Side-chain swaps in a minibinder against Arabidopsis RIBF1

A tryptophan in a surface loop marks this site on chloroplastic FAD synthetase 1 (RIBF1) of Arabidopsis thaliana. The site also includes a greasy helical patch and a phenylalanine-lined pocket bordered by basic residues. All structures here are computed, and each effect on binding is inferred from a prediction model's assessment of the interface, with nothing measured.

Target sequence: AEGLSPVAGGIVALGKFDALHIGHRELAIQAARIGTPYLLSFVGLAEVLGWKPRAPIVAKCDRKRVLSSWASYCGNIAPVEFEIEFASVRHLNPQQFVEKLSRELRVCGVVAGENYRFGYRASGDASELVRLCKDFGISAYIINSVMDKNQVSVNTEEEDSKSKERGQVSSTRVRHALAAGDVRYVTELLGRPHRVISRTRTQDLTSKRGRISLQTSSLLNLPPGNGVYKACSLIVGDKHPISCKVIVDTSNLYIETEEERFHNSDESQEFQLLGIEFG

Starting minibinder, 81 residues: SPELRDLVQEYMELAEELRKLAKETGDELLKQAAEKISEAIDLLTRAYEIDGGDWELMDLVYEAMQLLDEAKRLIEQAVKT

In silico complex, binder last:
């Protein structure tokens, strides 16, 4: 076989790509300006810790759709996600990790945020990434944090340091906005409407009096907090989105639409994926 | 996750019980144990909310686990006396 990794010769964005928010998109945009863009994601951390995995912000099955939508920002090249088991790298020091990128994965360059930490005990920072990449013949580009559009910036670096955590687009901020039910703000942070995916029994797609009832346990990713969301879209397969109202409570998610449209043309499948966009 | 959140809640309750017992008995070891658990809770809460990479999360967890081990030893010593 070739000895080449799937990311060989590419420009790899480094980070935690759980939300695929606009800050993550900026890393991909910058990678695409330099070469073939990839996102390097670690998986399996919860297993290493012995924890139940946290509900993902983006459903695994929906990640490719989101990344494909970034093609228009990335010179018509959708970034590709490459996953590494965290258990296989968790003990590498910063130099060993950069060596892996260079010699094993054969990347040509990396892009990382200014706050990026890596290597055992998180001992490597962005400065060290640049230095080590130079030592191993990899280009390294450090990208400034993307700021929250809702904040009116005061123009000092000192104030930016103090307010940096409040002003940065972040997965934590996305999670808090979702919990608060602020789907408009979530849309701003993500650069797209939040889409929740349900693995839904085909029989449950039949509307009863214009209402579909789903259990929150069927959701593959994090819904917004309990509440009523009037400007939503229901996506069934490749069909055009259907306007709906969604009611979220602790145990159930109710979808109300004026159409009786859930004509199940394929009754042979017990389950189907249902997309629900909020906003 | 539900499991991390549940663990944090359990440790919060433990720390509060240790503070109460330390006040009632004057036991400095129990007071120190409660302080270590409270610090571990802060680290685990940060780990739950951190936007950094997996190594940062793992480092916070390891530090929290060290503090919890220290608290355990303090409690065991207090029981002996």
């Amino acid at each position: 076989a070739e000895g080449l990794s799937p990311v060989a010769g590419g420009i790899v964005a480094l980070g935690k790509f759980d939300a695929l928010h606009i800050g993550h998109r900026e890393l991909a945009i910058q990678a695409a300006r330099i070469g073939t863009p990839y996102l390097l994601s670690f998986v399996g951390l919860a297993e290493v810790l012995g924890w139940k995995p946290r509900a993902p912000i983006v459903a695994k099955c929906d990640r490719k759709r989101v990344l494909s939508s970034w093609a228009s920002y990335c010179g018509n090249i959708a970034p590709v996600e490459f996953e590494i088991e965290f258990a296989s790298v968790r003990h590498l020091n910063p130099q060993q990790f950069v060596e892996k990128l260079s010699r094993e994965l054969r990347v040509c360059g990396v892009v990382a945020g200014e706050n990026y930490r890596f290597g055992y005990r998180a001992s490597g920072d962005a400065s060290e990434l640049v230095r080590l990449c130079k030592d191993f013949g990899i280009s390294a580009y450090i990208i400034n944090s993307v700021m929250d559009k809702n904040q009116v910036s005061v123009n000092t670096e000192e104030e930016d340091s103090k307010s940096k955590e409040r002003g940065q687009v972040s997965s934590t901020r996305v999670r808090h906005a979702l919990a608060a039910g602020d789907v408009r703000y979530v849309t701003e942070l993500l650069g797209r409407p939040h889409r929740v995916i349900s693995r839904t029994r085909t029989q449950d797609l039949t509307s009863k009096r214009g209402r579909i009832s789903l259990q929150t346990s069927s959701l593959l990713n994090l819904p917004p907090g309990n509440g009523v969301y009037k400007a939503c879209s229901l996506i069934v397969g490749d069909k055009h989105p259907i306007s709906c109202k969604v009611i979220v409570d602790t145990s159930n998610l109710y979808i109300e639409t004026e159409e009786e449209r859930f004509h199940n043309s394929d009754e042979s499948q017990e389950f189907q994926l249902l997309g629900i966009e909020f906003g | 996750s539900p499991e991390l959140r549940d663990l944090v809640q359990e440790y919060m309750e433990l720390a509060e019980e240790l503070r109460k017992l330390a006040k009632e008995t004057g036991d400095e070891l129990l007071k120190q144990a409660a302080e270590k658990i409270s610090e571990a809770i802060d680290l685990l809460t940060r780990a739950y909310e951190i936007d950094g990479g997996d190594w940062e999360l793992m480092d916070l967890v390891y530090e929290a686990m060290q503090l919890l081990d220290e608290a355990k030893r303090l409690i065991e010593q207090a029981v002996k006396t």

The binder's third helix supplies much of the starting interface. Its W55 sits among target F42, F86, V89, F97 and F118, while D54 and D59 form salt bridges with target K16 and R121, respectively. Binder L4 and V61 meet the loop tryptophan, target W51. Below, residues belong to the binder unless labelled as the target's, and the parent sequence is the best one so far.

Design 1. R5E in the first helix accompanies M58L and Y62F in the third. M58 rests against target V48, L49 and F86, whereas R5 and Y62 have no lasting contacts. Predicted binding is essentially unchanged, and the parent sequence stays. L58 keeps target L49 and F86 and trades target V48 for R90, while D51 loses target T172. Leucine appears to be an adequate hydrophobic substitute for methionine.

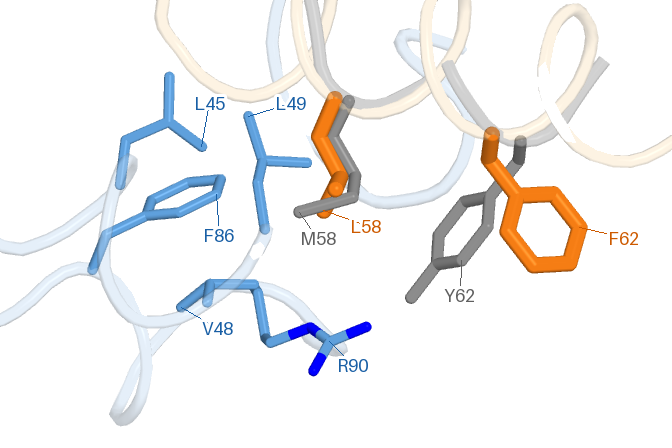
M58L and Y62F with target V48, L49, F86 and R90, showing old side chains in gray, new ones in orange and target residues in blue. In every panel, a dashed line is a polar contact in that particular model; the text goes by what most predictions agree on, which may be fewer bonds.

Design 2. M58L is paired with Y62L, again replacing the methionine on the greasy patch and the unengaged tyrosine. The pair is predicted to improve binding slightly and is carried forward. L58 contacts target F86 and R90, L62 grazes target Y120 and R121, and D54 packs against target K16. Leucine may suit position 62 better than a ring does, although design 1 also differs at position 5.

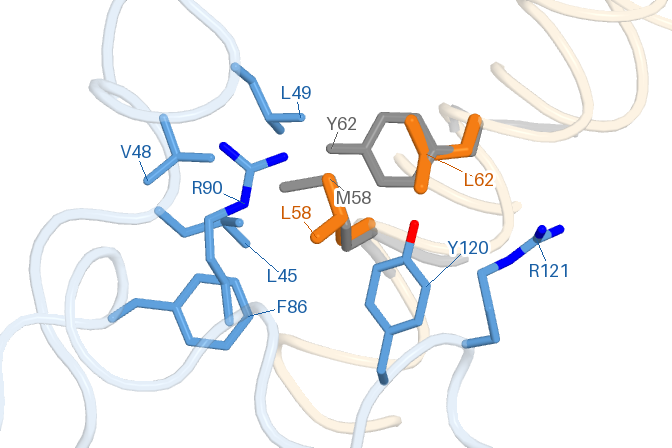
M58L and Y62L with target F86, R90, Y120 and R121.

Design 3. The swaps are D59Q and L62F in the third helix. D59 is salt-bridged to target R121, and L62 lightly meets target Y120 and R121. Binding is predicted to be severely impaired, so both are discarded. The model cannot place this binder reliably, leaving its contacts unknown. Neutral glutamine cannot preserve the charge pair, a plausible cause given that design 1 tolerates F62, but the swaps are not separated here.

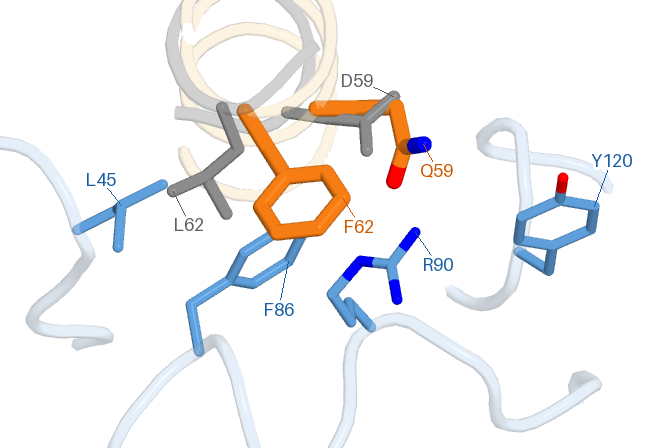
D59Q and L62F with target L45, F86, R90 and Y120, the old binder overlaid on the new pose.

Design 4. G52S, in the loop before the third helix, is combined with L62F. G52 only brushes target K16, as L62 does target Y120 and R121. The combination is predicted to impair binding slightly and is dropped. S52 remains marginal to target K16, F62 just reaches target R90, and D54 loses its packing against target K16. Neither new side chain seems to offer anything to offset that loss.

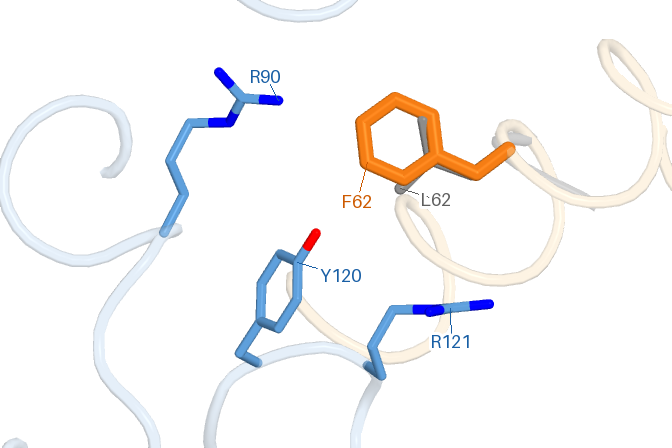
L62F with target R90, Y120 and R121.

Design 5. T45E changes a second-helix residue with no stable target partner, and L62F again replaces the leucine beside target Y120 and R121. The modelled effect on binding is neutral, and the parent sequence stands. Neither new residue engages the target. Elsewhere, E49 gains a hydrogen bond to target H176 and E63 a salt bridge to target R121, perhaps balancing packing lost by E3 and D51.

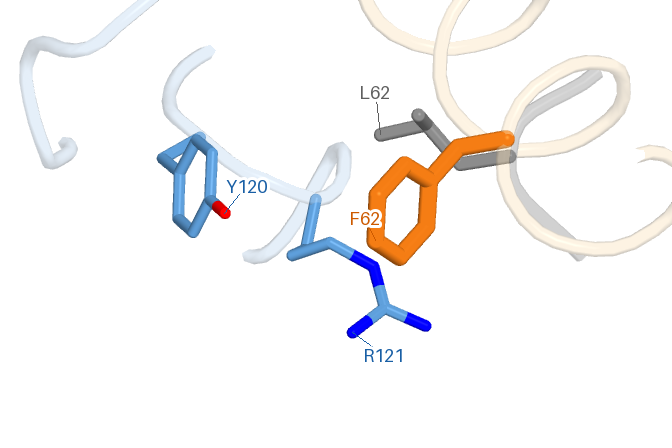
L62F with target Y120 and R121.

Design 6. G53T, L57I and L62M are made together. G53, in the loop, skims target K16, L57 lies on target L45, and L62 sits at the edge of target Y120 and R121. The set is predicted to improve binding greatly and enters the parent sequence. T53 packs against target Y116 and hydrogen-bonds to the backbone of target R117. I57 contacts target K16 as well as L45, and M62 settles against target Y120 and R121. Threonine's hydroxyl and methionine's flexible reach probably help outweigh hydrogen bonds lost by D51 and W55, though no single swap can take the credit.

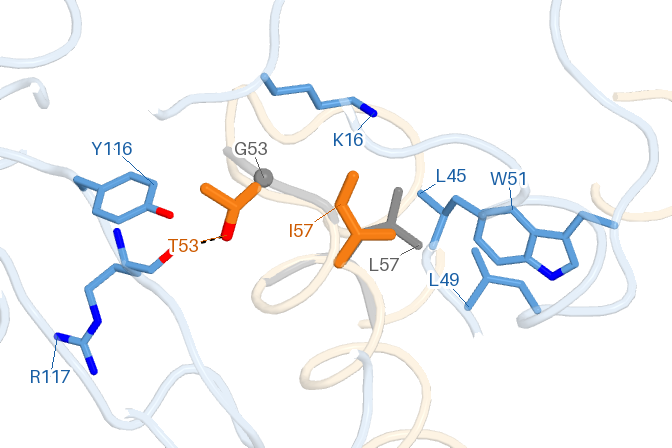
L57I and G53T with target K16, L45, Y116 and R117.

Design 7. T53G and M62F replace the threonine contacting target Y116 and R117 and the methionine contacting target Y120 and R121. They are predicted to impair binding and are not kept. G53 makes only a glancing contact with target K16, and F62 retains target R121 alone. D51 and W55 regain their hydrogen bonds to the target backbone, apparently too little to compensate.

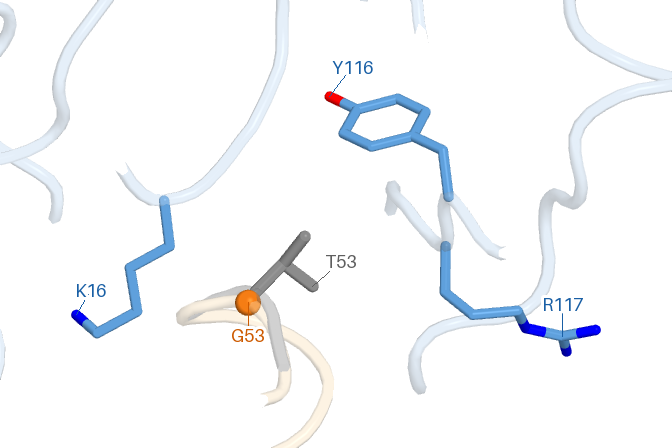
T53G with target K16, Y116 and R117.

Design 8. The swaps are S1K, D6E and V61A. The terminal S1 hardly reaches target K52, D6 in the first helix has no regular partner, and V61 contacts target L49 and W51. Predicted binding holds level, so the parent sequence is retained. K1 forms a salt bridge with target E47 and lies against target W51, while A61 loses target L49. A gain at the terminus may cancel a loss of hydrophobic packing.

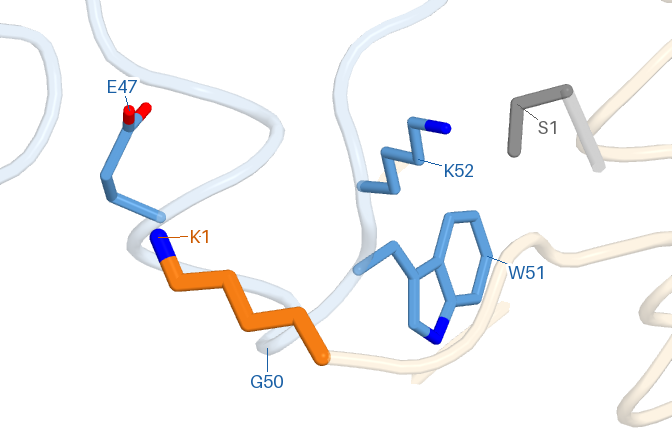
S1K with target E47, G50, W51 and K52, the old binder overlaid on the new pose.

Design 9. T53G, I57L and M62E alter the residues that meet target Y116 and R117, target K16 and L45, and target Y120 and R121, respectively. Together they are predicted to impair binding, and none is adopted. G53 gives up the threonine's contacts, L57 lies on target L45 and L49, and E62 pairs with target R90. The new salt bridge seems insufficient to replace what is lost.

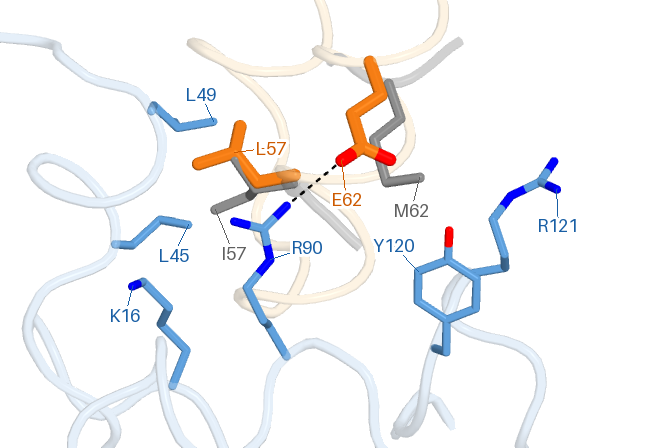
I57L and M62E with target L45, L49, R90, Y120 and R121.

Design 10. T53G and I57L are made with M62 left in place, changing the residues on target Y116 and R117 and on target K16 and L45. This design is predicted to impair binding and is set aside. G53 scarcely meets target K16, and L57 holds only target L45. Although unchanged, M62 loses target Y120 and R121, which suggests that T53, I57 or both help position the helix for contacts farther along it.

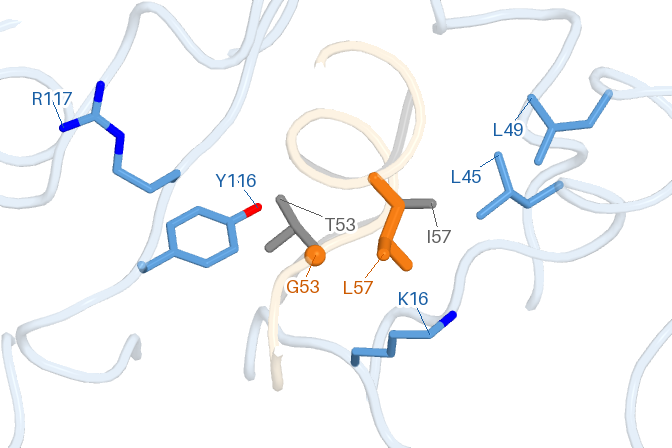
I57L and T53G with target K16, L45, Y116 and R117.

Design 11. T53G and I57L remove the same two side chains, and M62F replaces the methionine lying on target Y120 and R121. The predicted impairment of binding is large, and the parent sequence stays. G53 and L57 behave as in design 10, and F62 contacts target R121. Only position 62 separates the two designs, so phenylalanine appears less suitable than methionine in this background. The contacts alone do not explain the gap.

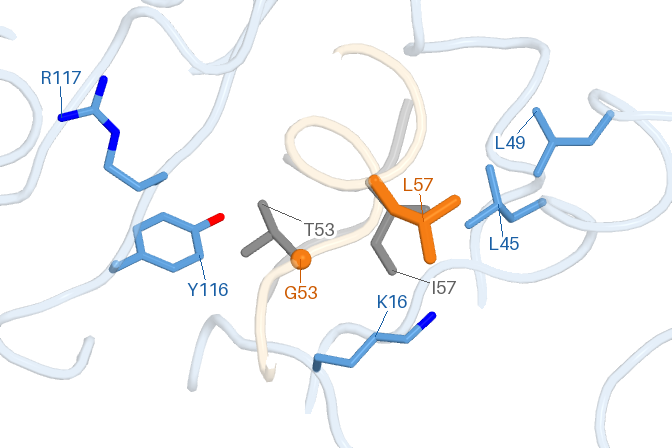
I57L and T53G with target K16, L45, L49, Y116 and R117.

Design 12. S1R replaces the serine just within reach of target K52, and M65E changes a third-helix residue with no persistent contact. The swaps are predicted to improve binding slightly, and both are carried forward. R1 stretches along target G50, W51 and K52 and forms a salt bridge with target E47. P2 gains a backbone hydrogen bond with target K52, while E65 stays unengaged. Arginine's length and charge offer the likelier explanation, although its effect is not isolated.

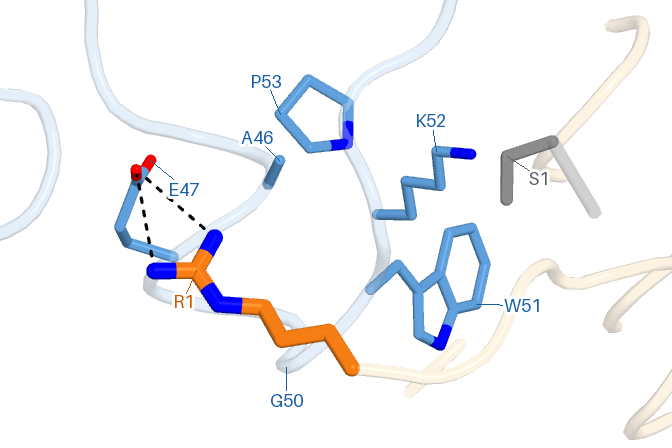
S1R with target E47, G50, W51 and K52, the old binder overlaid on the new pose.

Design 13. Q9E, K36L and Q66E change one residue in each helix, none in sustained contact with the target. No appreciable change in binding is predicted, and the swaps are left behind. E9 and L36 stay out of the interface, while E66 forms a salt bridge with target R121. That arginine already pairs with D59 in the parent sequence, so another acid may add little.

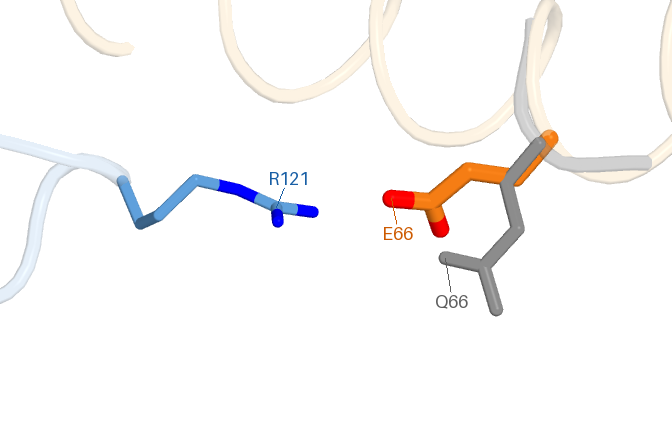
Q66E with target R121.

Design 14. E56Y, L58F and V61F place aromatic rings along the third helix. E56 contacts target R117, L58 meets target V48, F86 and R90, and V61 meets target L49 and W51. The trio is predicted to impair binding greatly and is rejected. Y56 shifts to target A122, while F58 and F61 keep their predecessors' partners, F58 adding target L49. However, W55 loses its hydrogen bond to the backbone of target V89, and E49 its bond to target H176. The added bulk may disturb the seating of the binder, but no one ring can be blamed.

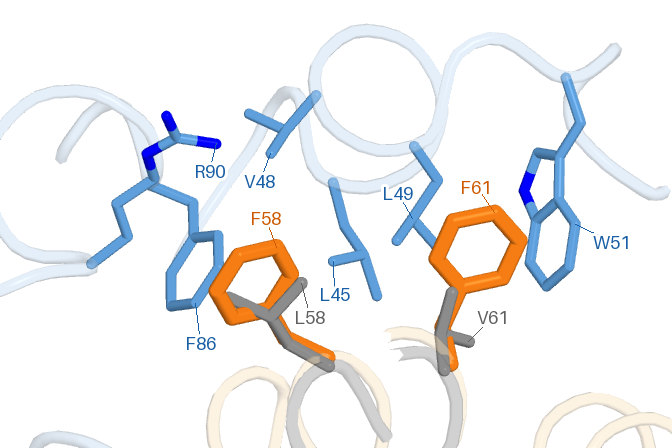
L58F and V61F with target V48, L49, W51, F86 and R90.

Design 15. E3D shortens an acid near the amino terminus that packs against target K52 and forms a salt bridge with it. Binding is predicted to be about the same, and the parent sequence is kept. D3 only grazes target K52, and R1 exchanges packing on target E47 and K52 for target P53. This peripheral salt bridge therefore seems to contribute little.

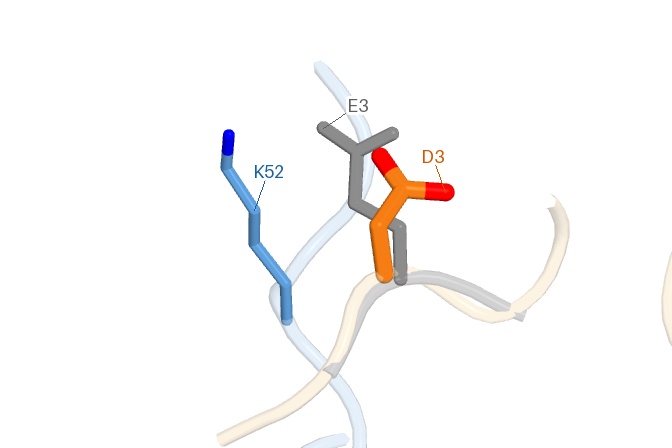
E3D with target K52.

The best sequence is that of design 12, which differs from the start by S1R, G53T, L57I, M58L, Y62M and M65E. It is predicted to bind far better than the starting minibinder, and its interface is modelled with confidence.

Final sequence: RPELRDLVQEYMELAEELRKLAKETGDELLKQAAEKISEAIDLLTRAYEIDGTDWEILDLVMEAEQLLDEAKRLIEQAVKT

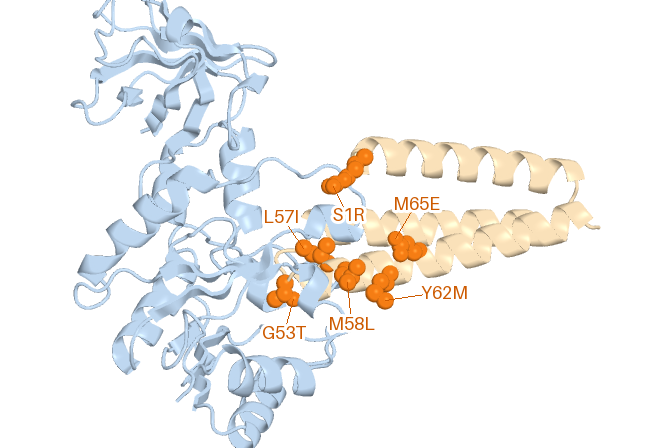
The final complex, with the target in pale blue, the binder in pale orange and side chains that differ from the start as orange spheres.

The predictions favor a helix that sets W55 in the target's aromatic pocket, flanked by the acids D54 and D59 facing target K16 and R121. The case for W55 and D54 rests on contacts alone, since neither is varied. Around this core, the favored combination is threonine at 53 for target Y116 and the R117 backbone, isoleucine at 57 for target K16 and L45, and flexible methionine at 62 for target Y120 and R121. Moderate aliphatic side chains at 58 and 61 suit the greasy patch, and a long basic residue at position 1 may add a little by reaching target E47 and W51.

The predictions disfavor combinations that return position 53 to glycine, neutralize D59 or crowd positions 56, 58 and 61 with rings. Phenylalanine at 62 appears neutral at best, and extra acids at the periphery show no clear benefit of their own.